A nanobody against a putative tail fiber assembly protein

The nanobody covered one face of a helix and the neighbouring C-terminal loop of a putative tail fiber assembly protein from Enterobacterales. On this surface, tryptophans, leucines and prolines lay among acidic side chains.

Target sequence: MVRSQKCELMKTPFTSAQWQQQAGYEKQHLMGVAKEHIASLQYAVDLKMATDEEQAALAEWKKYCVLLNRVDCSAAPDIQWPELPS

Starting nanobody: QVQLVESGGGLVQAGGSLRLSCAASRRIGYLLTTAWFRQAPGKEREFVAKIRHFMDFTTYGDSVKGRFTISRDNAEYLVYLQMDSLKPEDTAVYYCAAAGRPVYGNSEENYKYWGQGTQVTVSS

The two are predicted to dock like this:
């Protein structure tokens, strides 16, 4: 790397490896969030205590988890993340 | 039904500072990226800064880099834009935007939720 290329490096704060590592951390974090939501909602469904809203939320979180698991972090930063259930 | 509300806009002399705040409604867990955009009269809306909420990763537009700082208060569900060394060219309506996913690009279409905007005027 020649000195004059310092400006190009400053245009992109992350290398490819850094982008992939960041995506990996985000994916791991979001998988955990999804699993926690699914676990609590699944208990409500299993105990036949779930409201209609809770049953719908469980389905949405399960779908989110499936889509999230398919995220390929090696493609970072060119990743299309699924939206959190609302 | 997330609603974003900006505050902290106003009139300031060139060289001065302002801090904008973006408050989300009670559903903060739906948001993973918050950004600021601005629109000057007669111009297209431009990207200013964004923060990805997990680990607070920040990105800045070239025209504000080094002068503006985006930050997040995790406990209060607030996102701030600290604007220092303000120039007349920074005069614009500033909009808060947010998404329920990590956003790596800077385009407006990445954001589902938008505030109404707050006016910032920098006089010479």

Numbering is sequential along each chain and follows no antibody scheme. The binder's CDR2 lay along the target helix around Glu26, CDR1 reached the target's tail near Leu84, and CDR3 spanned both. All structures and binding effects here were computed, and none was measured. Each variant was made from the baseline, the best design up to that point, and compared with it. Mutations are always in the binder, and the residues they contacted are the target's.

1. Y30Q, G100S and P102G changed CDR1 and CDR3. Tyr30 had rested on Pro85 and Ser86, the Gly100 backbone had hydrogen-bonded to Glu83 and Leu84, and Pro102 had sat against Glu26, Leu30 and Trp81. The mutations made predicted binding far worse. The binder shifted, Gln30 and Gly102 only grazed the target, and Ser100 kept just the Leu84 bond. Losing proline's bulk and rigidity may have loosened CDR3.

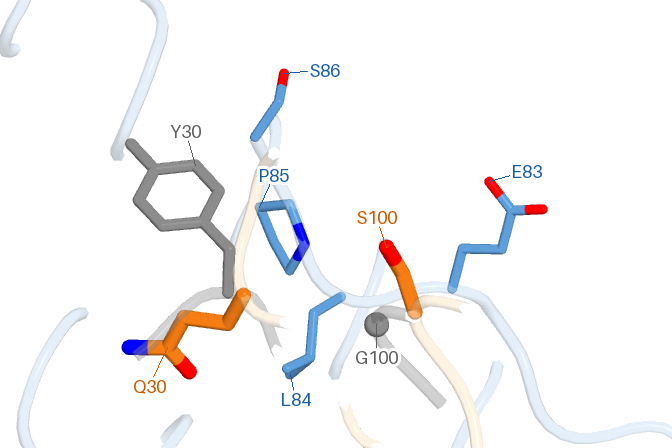
G100S and Y30Q near target Glu83 to Ser86, with old side chains gray, new ones orange and target residues blue. These views use one predicted model apiece and draw its polar contacts as dashes; the text goes by what most predictions agree on, which may be fewer bonds.

2. R101N and Y104F replaced an arginine salt-bridged to Glu83 and a tyrosine that lay against Trp19, Pro77 and Trp81 while hydrogen-bonding to Glu26. This sequence was predicted to bind more loosely. Both polar links disappeared. In the shifted pose, Phe104 also reached Gln22 and Ala23 and binder Lys112 paired with Glu83, apparently without making up the loss.

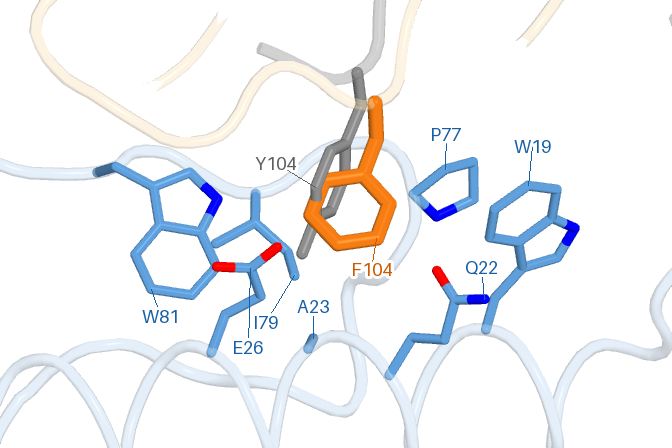
Y104F among target Trp19, Glu26, Pro77 and Trp81.

3. F54N, F57N and K112R altered Phe54, which covered Tyr25, Glu26 and His29, Phe57, which met Phe14 and Gln22, and Lys112, which brushed Glu83. The modelled variant bound far less favorably than the baseline. Asn54 lost Tyr25 and Asn57 made no lasting contact, although Arg112 settled against Glu83. The small amides probably covered the target too poorly.

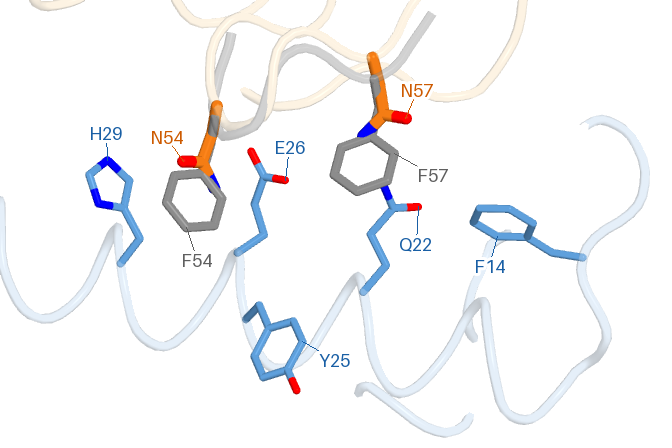
F54N and F57N beside target Phe14, Gln22, Tyr25 and His29.

4. Y30K, G100N and R101K changed the tyrosine on Pro85 and Ser86, the glycine bonded to Glu83 and Leu84, and the arginine paired with Glu83. The complex showed improved predicted binding, and this variant became the baseline. The pose moved, putting Lys30 on Leu84 and binder Phe57 on Trp19. Asn100 added a side-chain hydrogen bond to the Leu84 backbone, while Lys101 touched Trp81 and Glu83 without a salt bridge. A better fit along the tail may have helped, but no mutation could be credited alone.

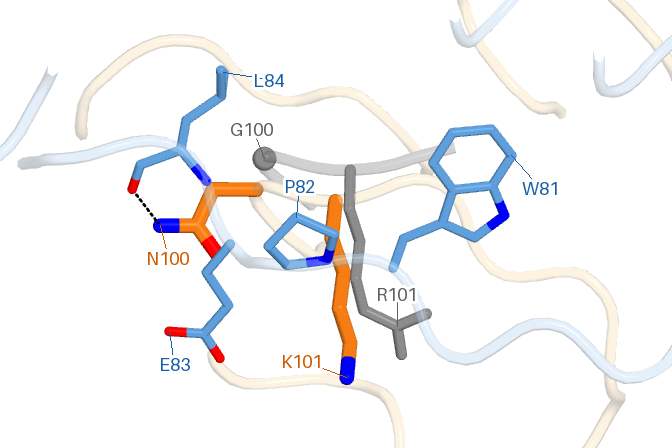
R101K and G100N along target Trp81 to Leu84.

5. M55P, T58I and Y104W replaced a methionine touching Val2, a threonine with no stable contact, and the tyrosine bonded to Glu26. Interaction was predicted to be strongly disfavored. Trp104 kept the surrounding packing but lost the hydrogen bond, Pro55 lost contact, and binder Phe54 left Tyr25 and Glu26. The missing hydroxyl or a proline-distorted CDR2 could have been responsible.

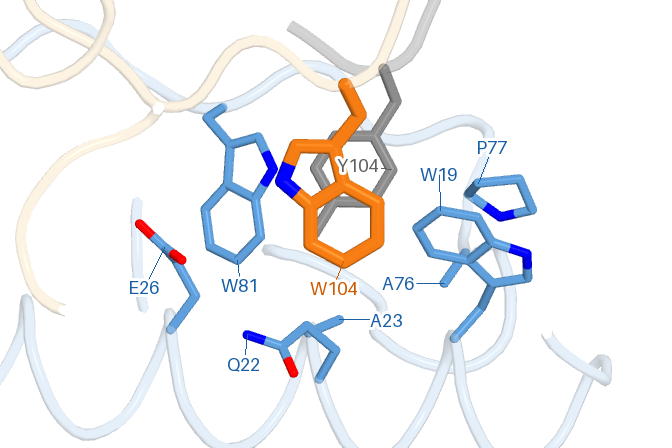
Y104W among target Trp19, Ala23, Glu26 and Trp81.

6. F54L and N100R exchanged the ring over Tyr25, Glu26 and His29 and the asparagine against Glu83 and Leu84. The pair outperformed the baseline in the predictions and was carried forward. Leu54 contacted Glu26, His29 and Leu30. Arg100 retained the main-chain bond to Leu84, lay against that residue and hydrogen-bonded to the Pro85 backbone. Binder Met55 gained Gln22 and Tyr25, and Tyr104 bonded to the Ala23 backbone. Leucine plausibly let CDR2 seat better, while arginine extended the hold on the tail.

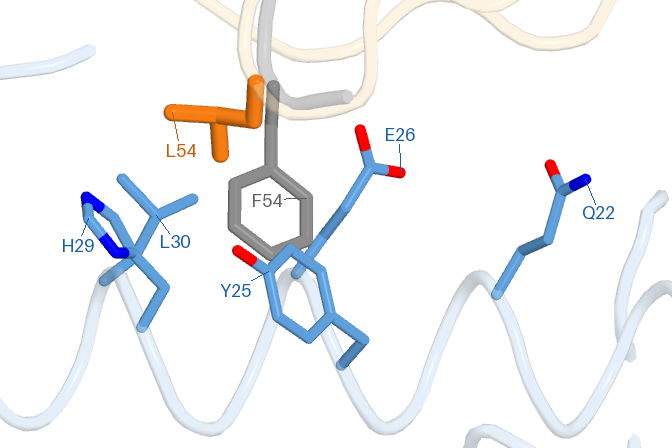
F54L against target Tyr25, Glu26, His29 and Leu30.

7. L54V and P102S changed two residues that shared Glu26 and Leu30 as partners. They made computed binding worse. Val54 kept leucine's partners, whereas Ser102 hydrogen-bonded to Glu26 but gave up Leu30, and binder Tyr104 lost its Ala23 bond. The new polar contact seemed a poor trade for proline's nonpolar ring.

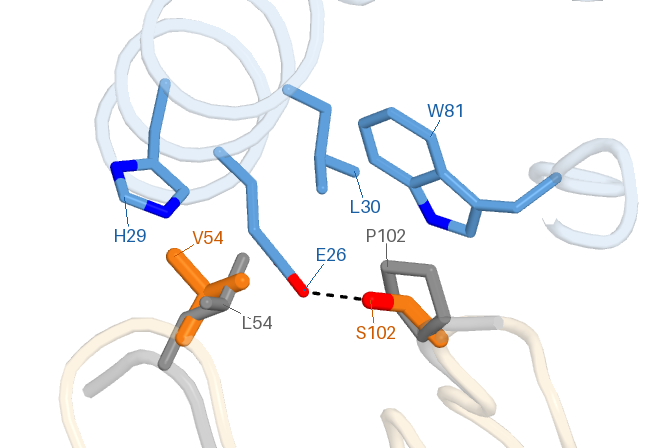
L54V and P102S near target Glu26, His29, Leu30 and Trp81.

8. L54F, R100G and K101R restored starting residues where leucine had reached Leu30, arginine had held Leu84 and Pro85, and lysine had touched Trp81 and Glu83. This sequence bound far more loosely in the model. The pose changed and Arg101 regained its Glu83 salt bridge, but the Pro85 bond vanished and binder Met55 left Gln22 and Tyr25. That salt bridge was apparently worth less than the contacts surrendered.

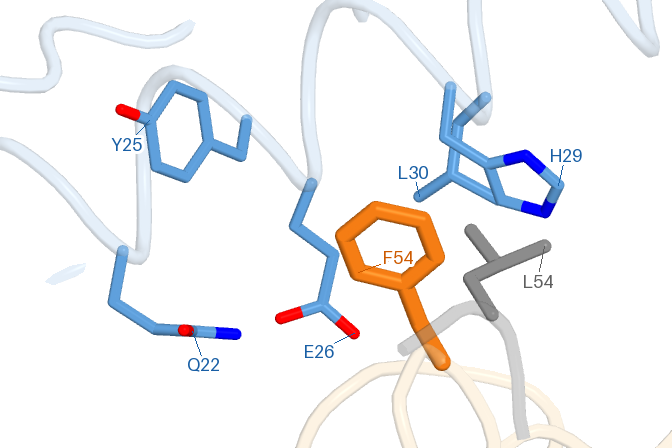
L54F beside target Gln22, Tyr25, Glu26, His29 and Leu30.

9. R52K, N110D and K112R altered Arg52, bonded to Gln22 and salt-bridged to Glu26, Asn110, which skimmed Gln80, and Lys112, by now paired with Glu83. The modelled variant bound about as favorably as the baseline, which was retained. Each replacement reproduced its predecessor's contacts, suggesting that either basic side chain could serve at 52 and 112.

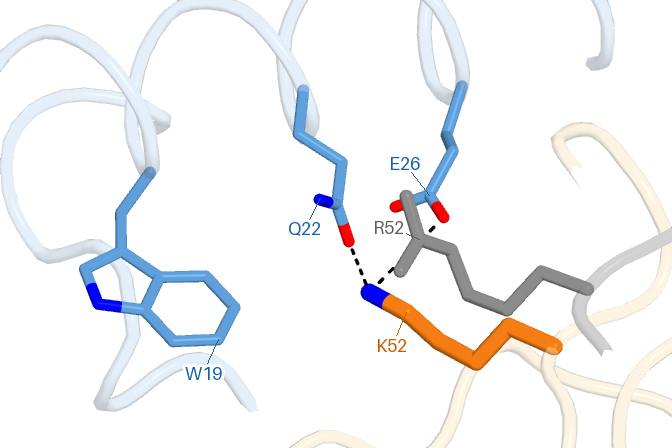
R52K near target Trp19, Gln22 and Glu26.

10. R52Y and M55G replaced that same arginine and the methionine lying across Gln22, Tyr25 and Glu26. The complex showed severely impaired predicted binding. Tyr52 and Gly55 made only glancing contacts, and binder Arg100 no longer packed against Leu84. Removing a charge partner and a covering side chain together probably undermined CDR2's grip on the helix.

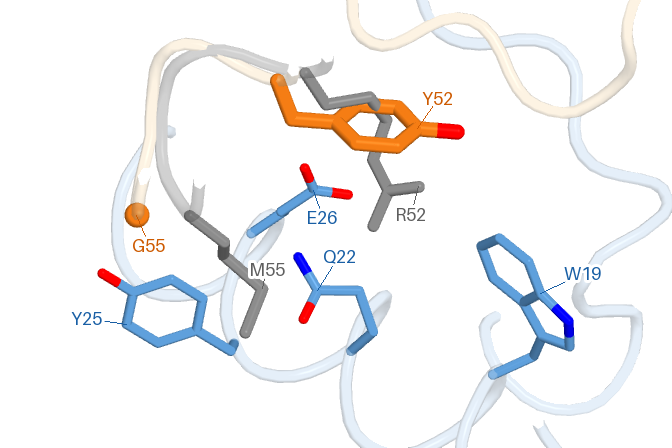
R52Y and M55G facing target Trp19, Gln22, Tyr25 and Glu26.

11. K30M, P102K and N110Y changed the lysine on Leu84, the proline against Glu26, Leu30 and Trp81, and the asparagine near Gln80. Interaction was computed to be strongly disfavored. The binder could not be placed reliably, so no contacts explained the result. A long, charged lysine in proline's compact site was one suspect.

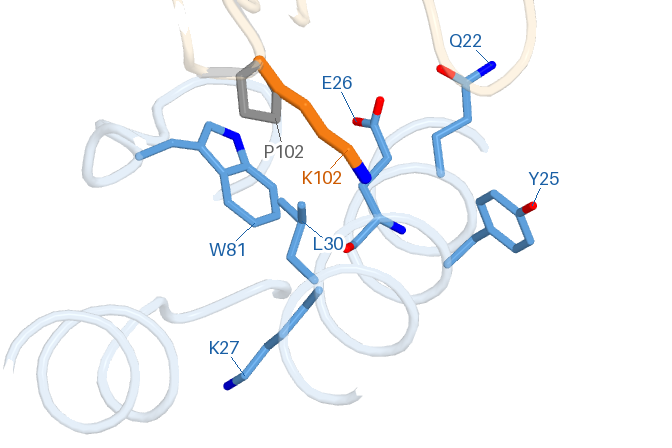
P102K near target Glu26, Leu30 and Trp81, with the variant laid onto the earlier design's pose.

12. L32I, F57I and P102Y replaced the leucine bridging Leu30 and Leu84, the phenylalanine on Phe14, Trp19 and Gln22, and the same proline. The set fell far short of the baseline in predicted binding. Tyr102 kept proline's partners and hydrogen-bonded to His29, but Ile57 lost Trp19, and both Ile32 and binder Leu54 lost target Leu30. The larger ring may have crowded its neighbours off the helix.

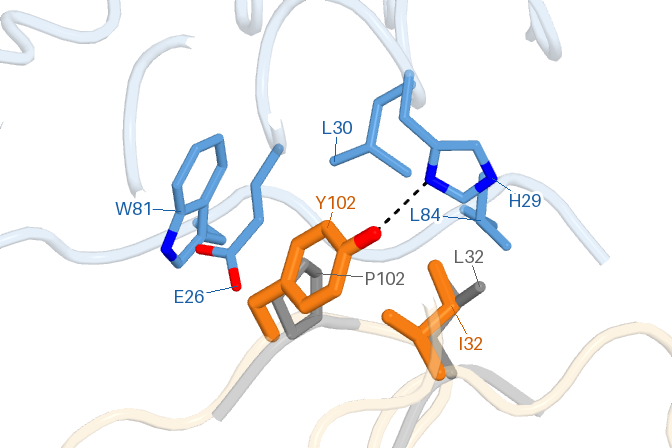
P102Y and L32I around target His29, Leu30, Trp81 and Leu84.

13. L54E and N110K put charges where leucine had covered Glu26, His29 and Leu30 and asparagine had brushed Gln80. This sequence was expected to bind more loosely. Glu54 held only His29, now with a hydrogen bond, and Lys110 remained peripheral. A carboxylate was probably ill suited to a site beside acidic Glu26 and nonpolar Leu30.

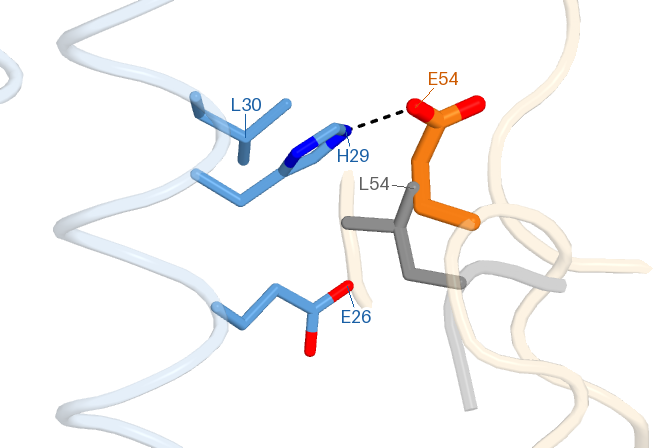
L54E beside target Glu26, His29 and Leu30.

14. K30R and L54D exchanged the lysine on Leu84 and that same leucine on the helix. The modelled variant bound far less favorably than the baseline. Asp54 engaged only His29 and the binder shifted, bringing Arg30 onto Trp61 while Arg52 and Met55 lost their contacts with Gln22. Again, an acid at 54 seemed to unsettle CDR2.

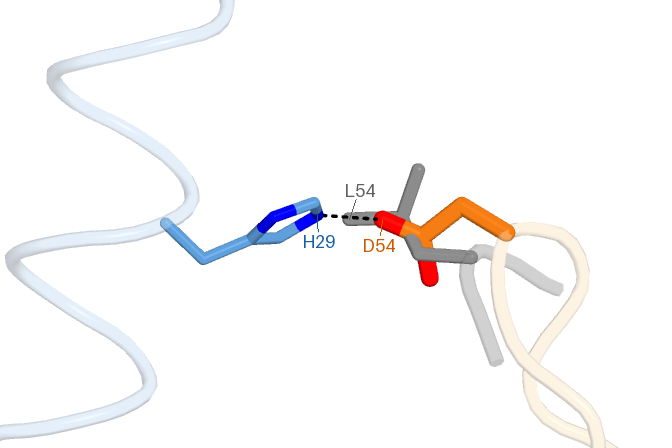
L54D beside target His29, with the old binder laid onto the new pose.

15. L32D, F57L and K112L altered the leucine between Leu30 and Leu84, the ring on Phe14, Trp19 and Gln22, and the lysine paired with Glu83. Predicted binding was greatly impaired, and no dependable pose emerged to show why. Burying an aspartate between leucines would likely be costly, as might losing the salt bridge.

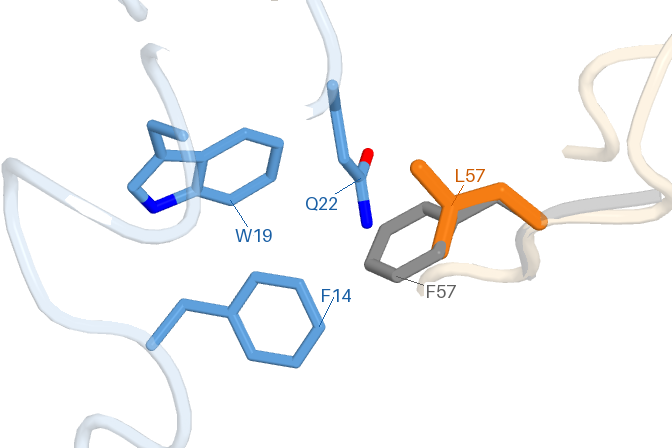
F57L near target Phe14, Trp19 and Gln22, with the variant laid onto the earlier design's pose.

16. L54M, R100H and Y104I replaced the leucine on the helix, the arginine along Leu84 and Pro85, and the tyrosine bonded to Ala23 and Glu26. Interaction was predicted to be heavily disfavored. The placement was too uncertain to read contacts from, though isoleucine's lack of both ring and hydroxyl offered a plausible cause.

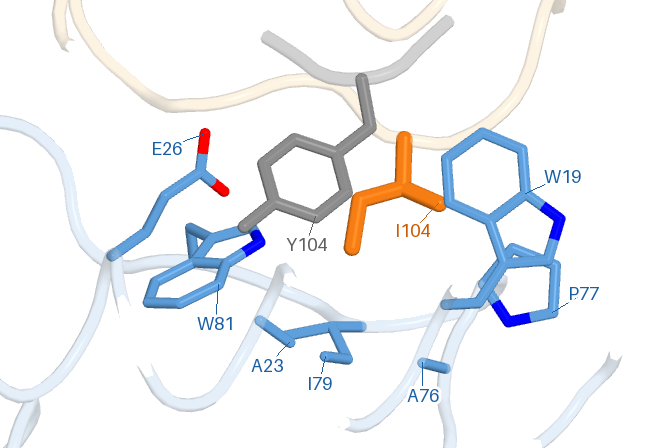
Y104I among target Trp19, Ala23, Glu26, Pro77 and Trp81.

17. K30Y, L54F and K101R reverted the lysine on Leu84, the leucine reaching Leu30, and the lysine on Trp81 and Glu83. The set underperformed the baseline in the predictions. Tyr30 and Arg101 kept the same partners, but Phe54 traded Leu30 for Tyr25, binder Met55 lost Gln22 and Tyr25, and Tyr104 lost its Ala23 bond. The ring may have competed with Met55 for space. The drop was milder than in variant 8, hinting that Arg100 helped, although position 30 also differed.

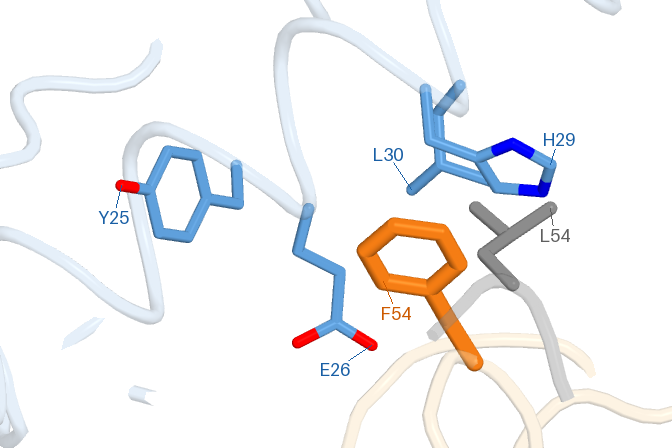
L54F against target Tyr25, Glu26, His29 and Leu30.

18. F57Y and P102W enlarged the phenylalanine on Phe14, Trp19 and Gln22 and the proline on Glu26, Leu30 and Trp81. They made modelled binding far worse. The binder moved, leaving Tyr57 on Leu84 and Trp102 on His37. Tryptophan probably could not fit proline's site, although the added hydroxyl at 57 may have contributed.

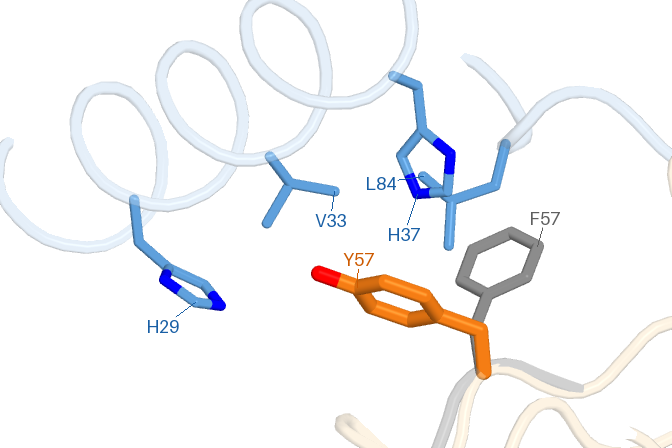
F57Y with target His29, Val33, His37 and Leu84, the old binder laid onto the new pose.

The best design was variant 6, which carried Y30K, F54L, G100R and R101K relative to the start. It was predicted to bind far better than the starting nanobody, with a confidently modelled interface.

Final nanobody: QVQLVESGGGLVQAGGSLRLSCAASRRIGKLLTTAWFRQAPGKEREFVAKIRHLMDFTTYGDSVKGRFTISRDNAEYLVYLQMDSLKPEDTAVYYCAAARKPVYGNSEENYKYWGQGTQVTVSS

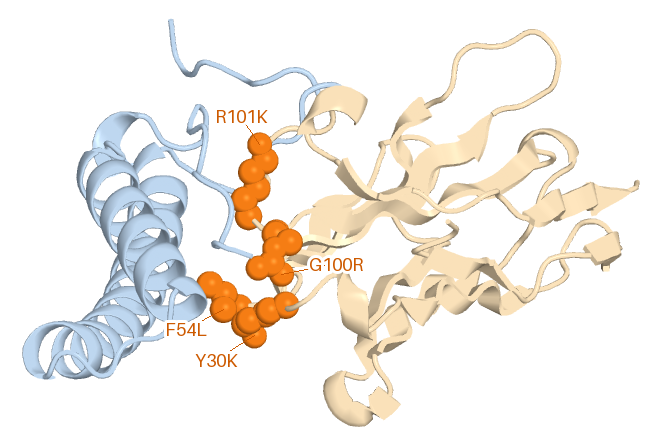
The whole final complex, with the target pale blue, the binder pale orange and side chains that differ from the start as orange spheres.

Along the target helix, the predictions favored a positive charge at binder position 52, arginine or lysine, to pair with Glu26, with nonpolar cover from Leu54, Met55 and Phe57. Between helix and tail, they favored binder Leu32 across the target's leucines, a compact Pro102, and Tyr104, whose ring met Trp19 and Trp81 while its hydroxyl reached Glu26. Along the tail, the preferred binder had Arg100 against Leu84 and Pro85, Lys30 on Leu84, and Lys101 and Lys112 beside Glu83.

The predictions went against variants with acids at 32 or 54, smaller side chains at 55 or 57, or any tested replacement of Pro102 or Tyr104. Because mutations always came in groups, these preferences remain inferences. Across the variants, a new hydrogen bond or salt bridge did not rescue predicted binding when packing against the helix was lost.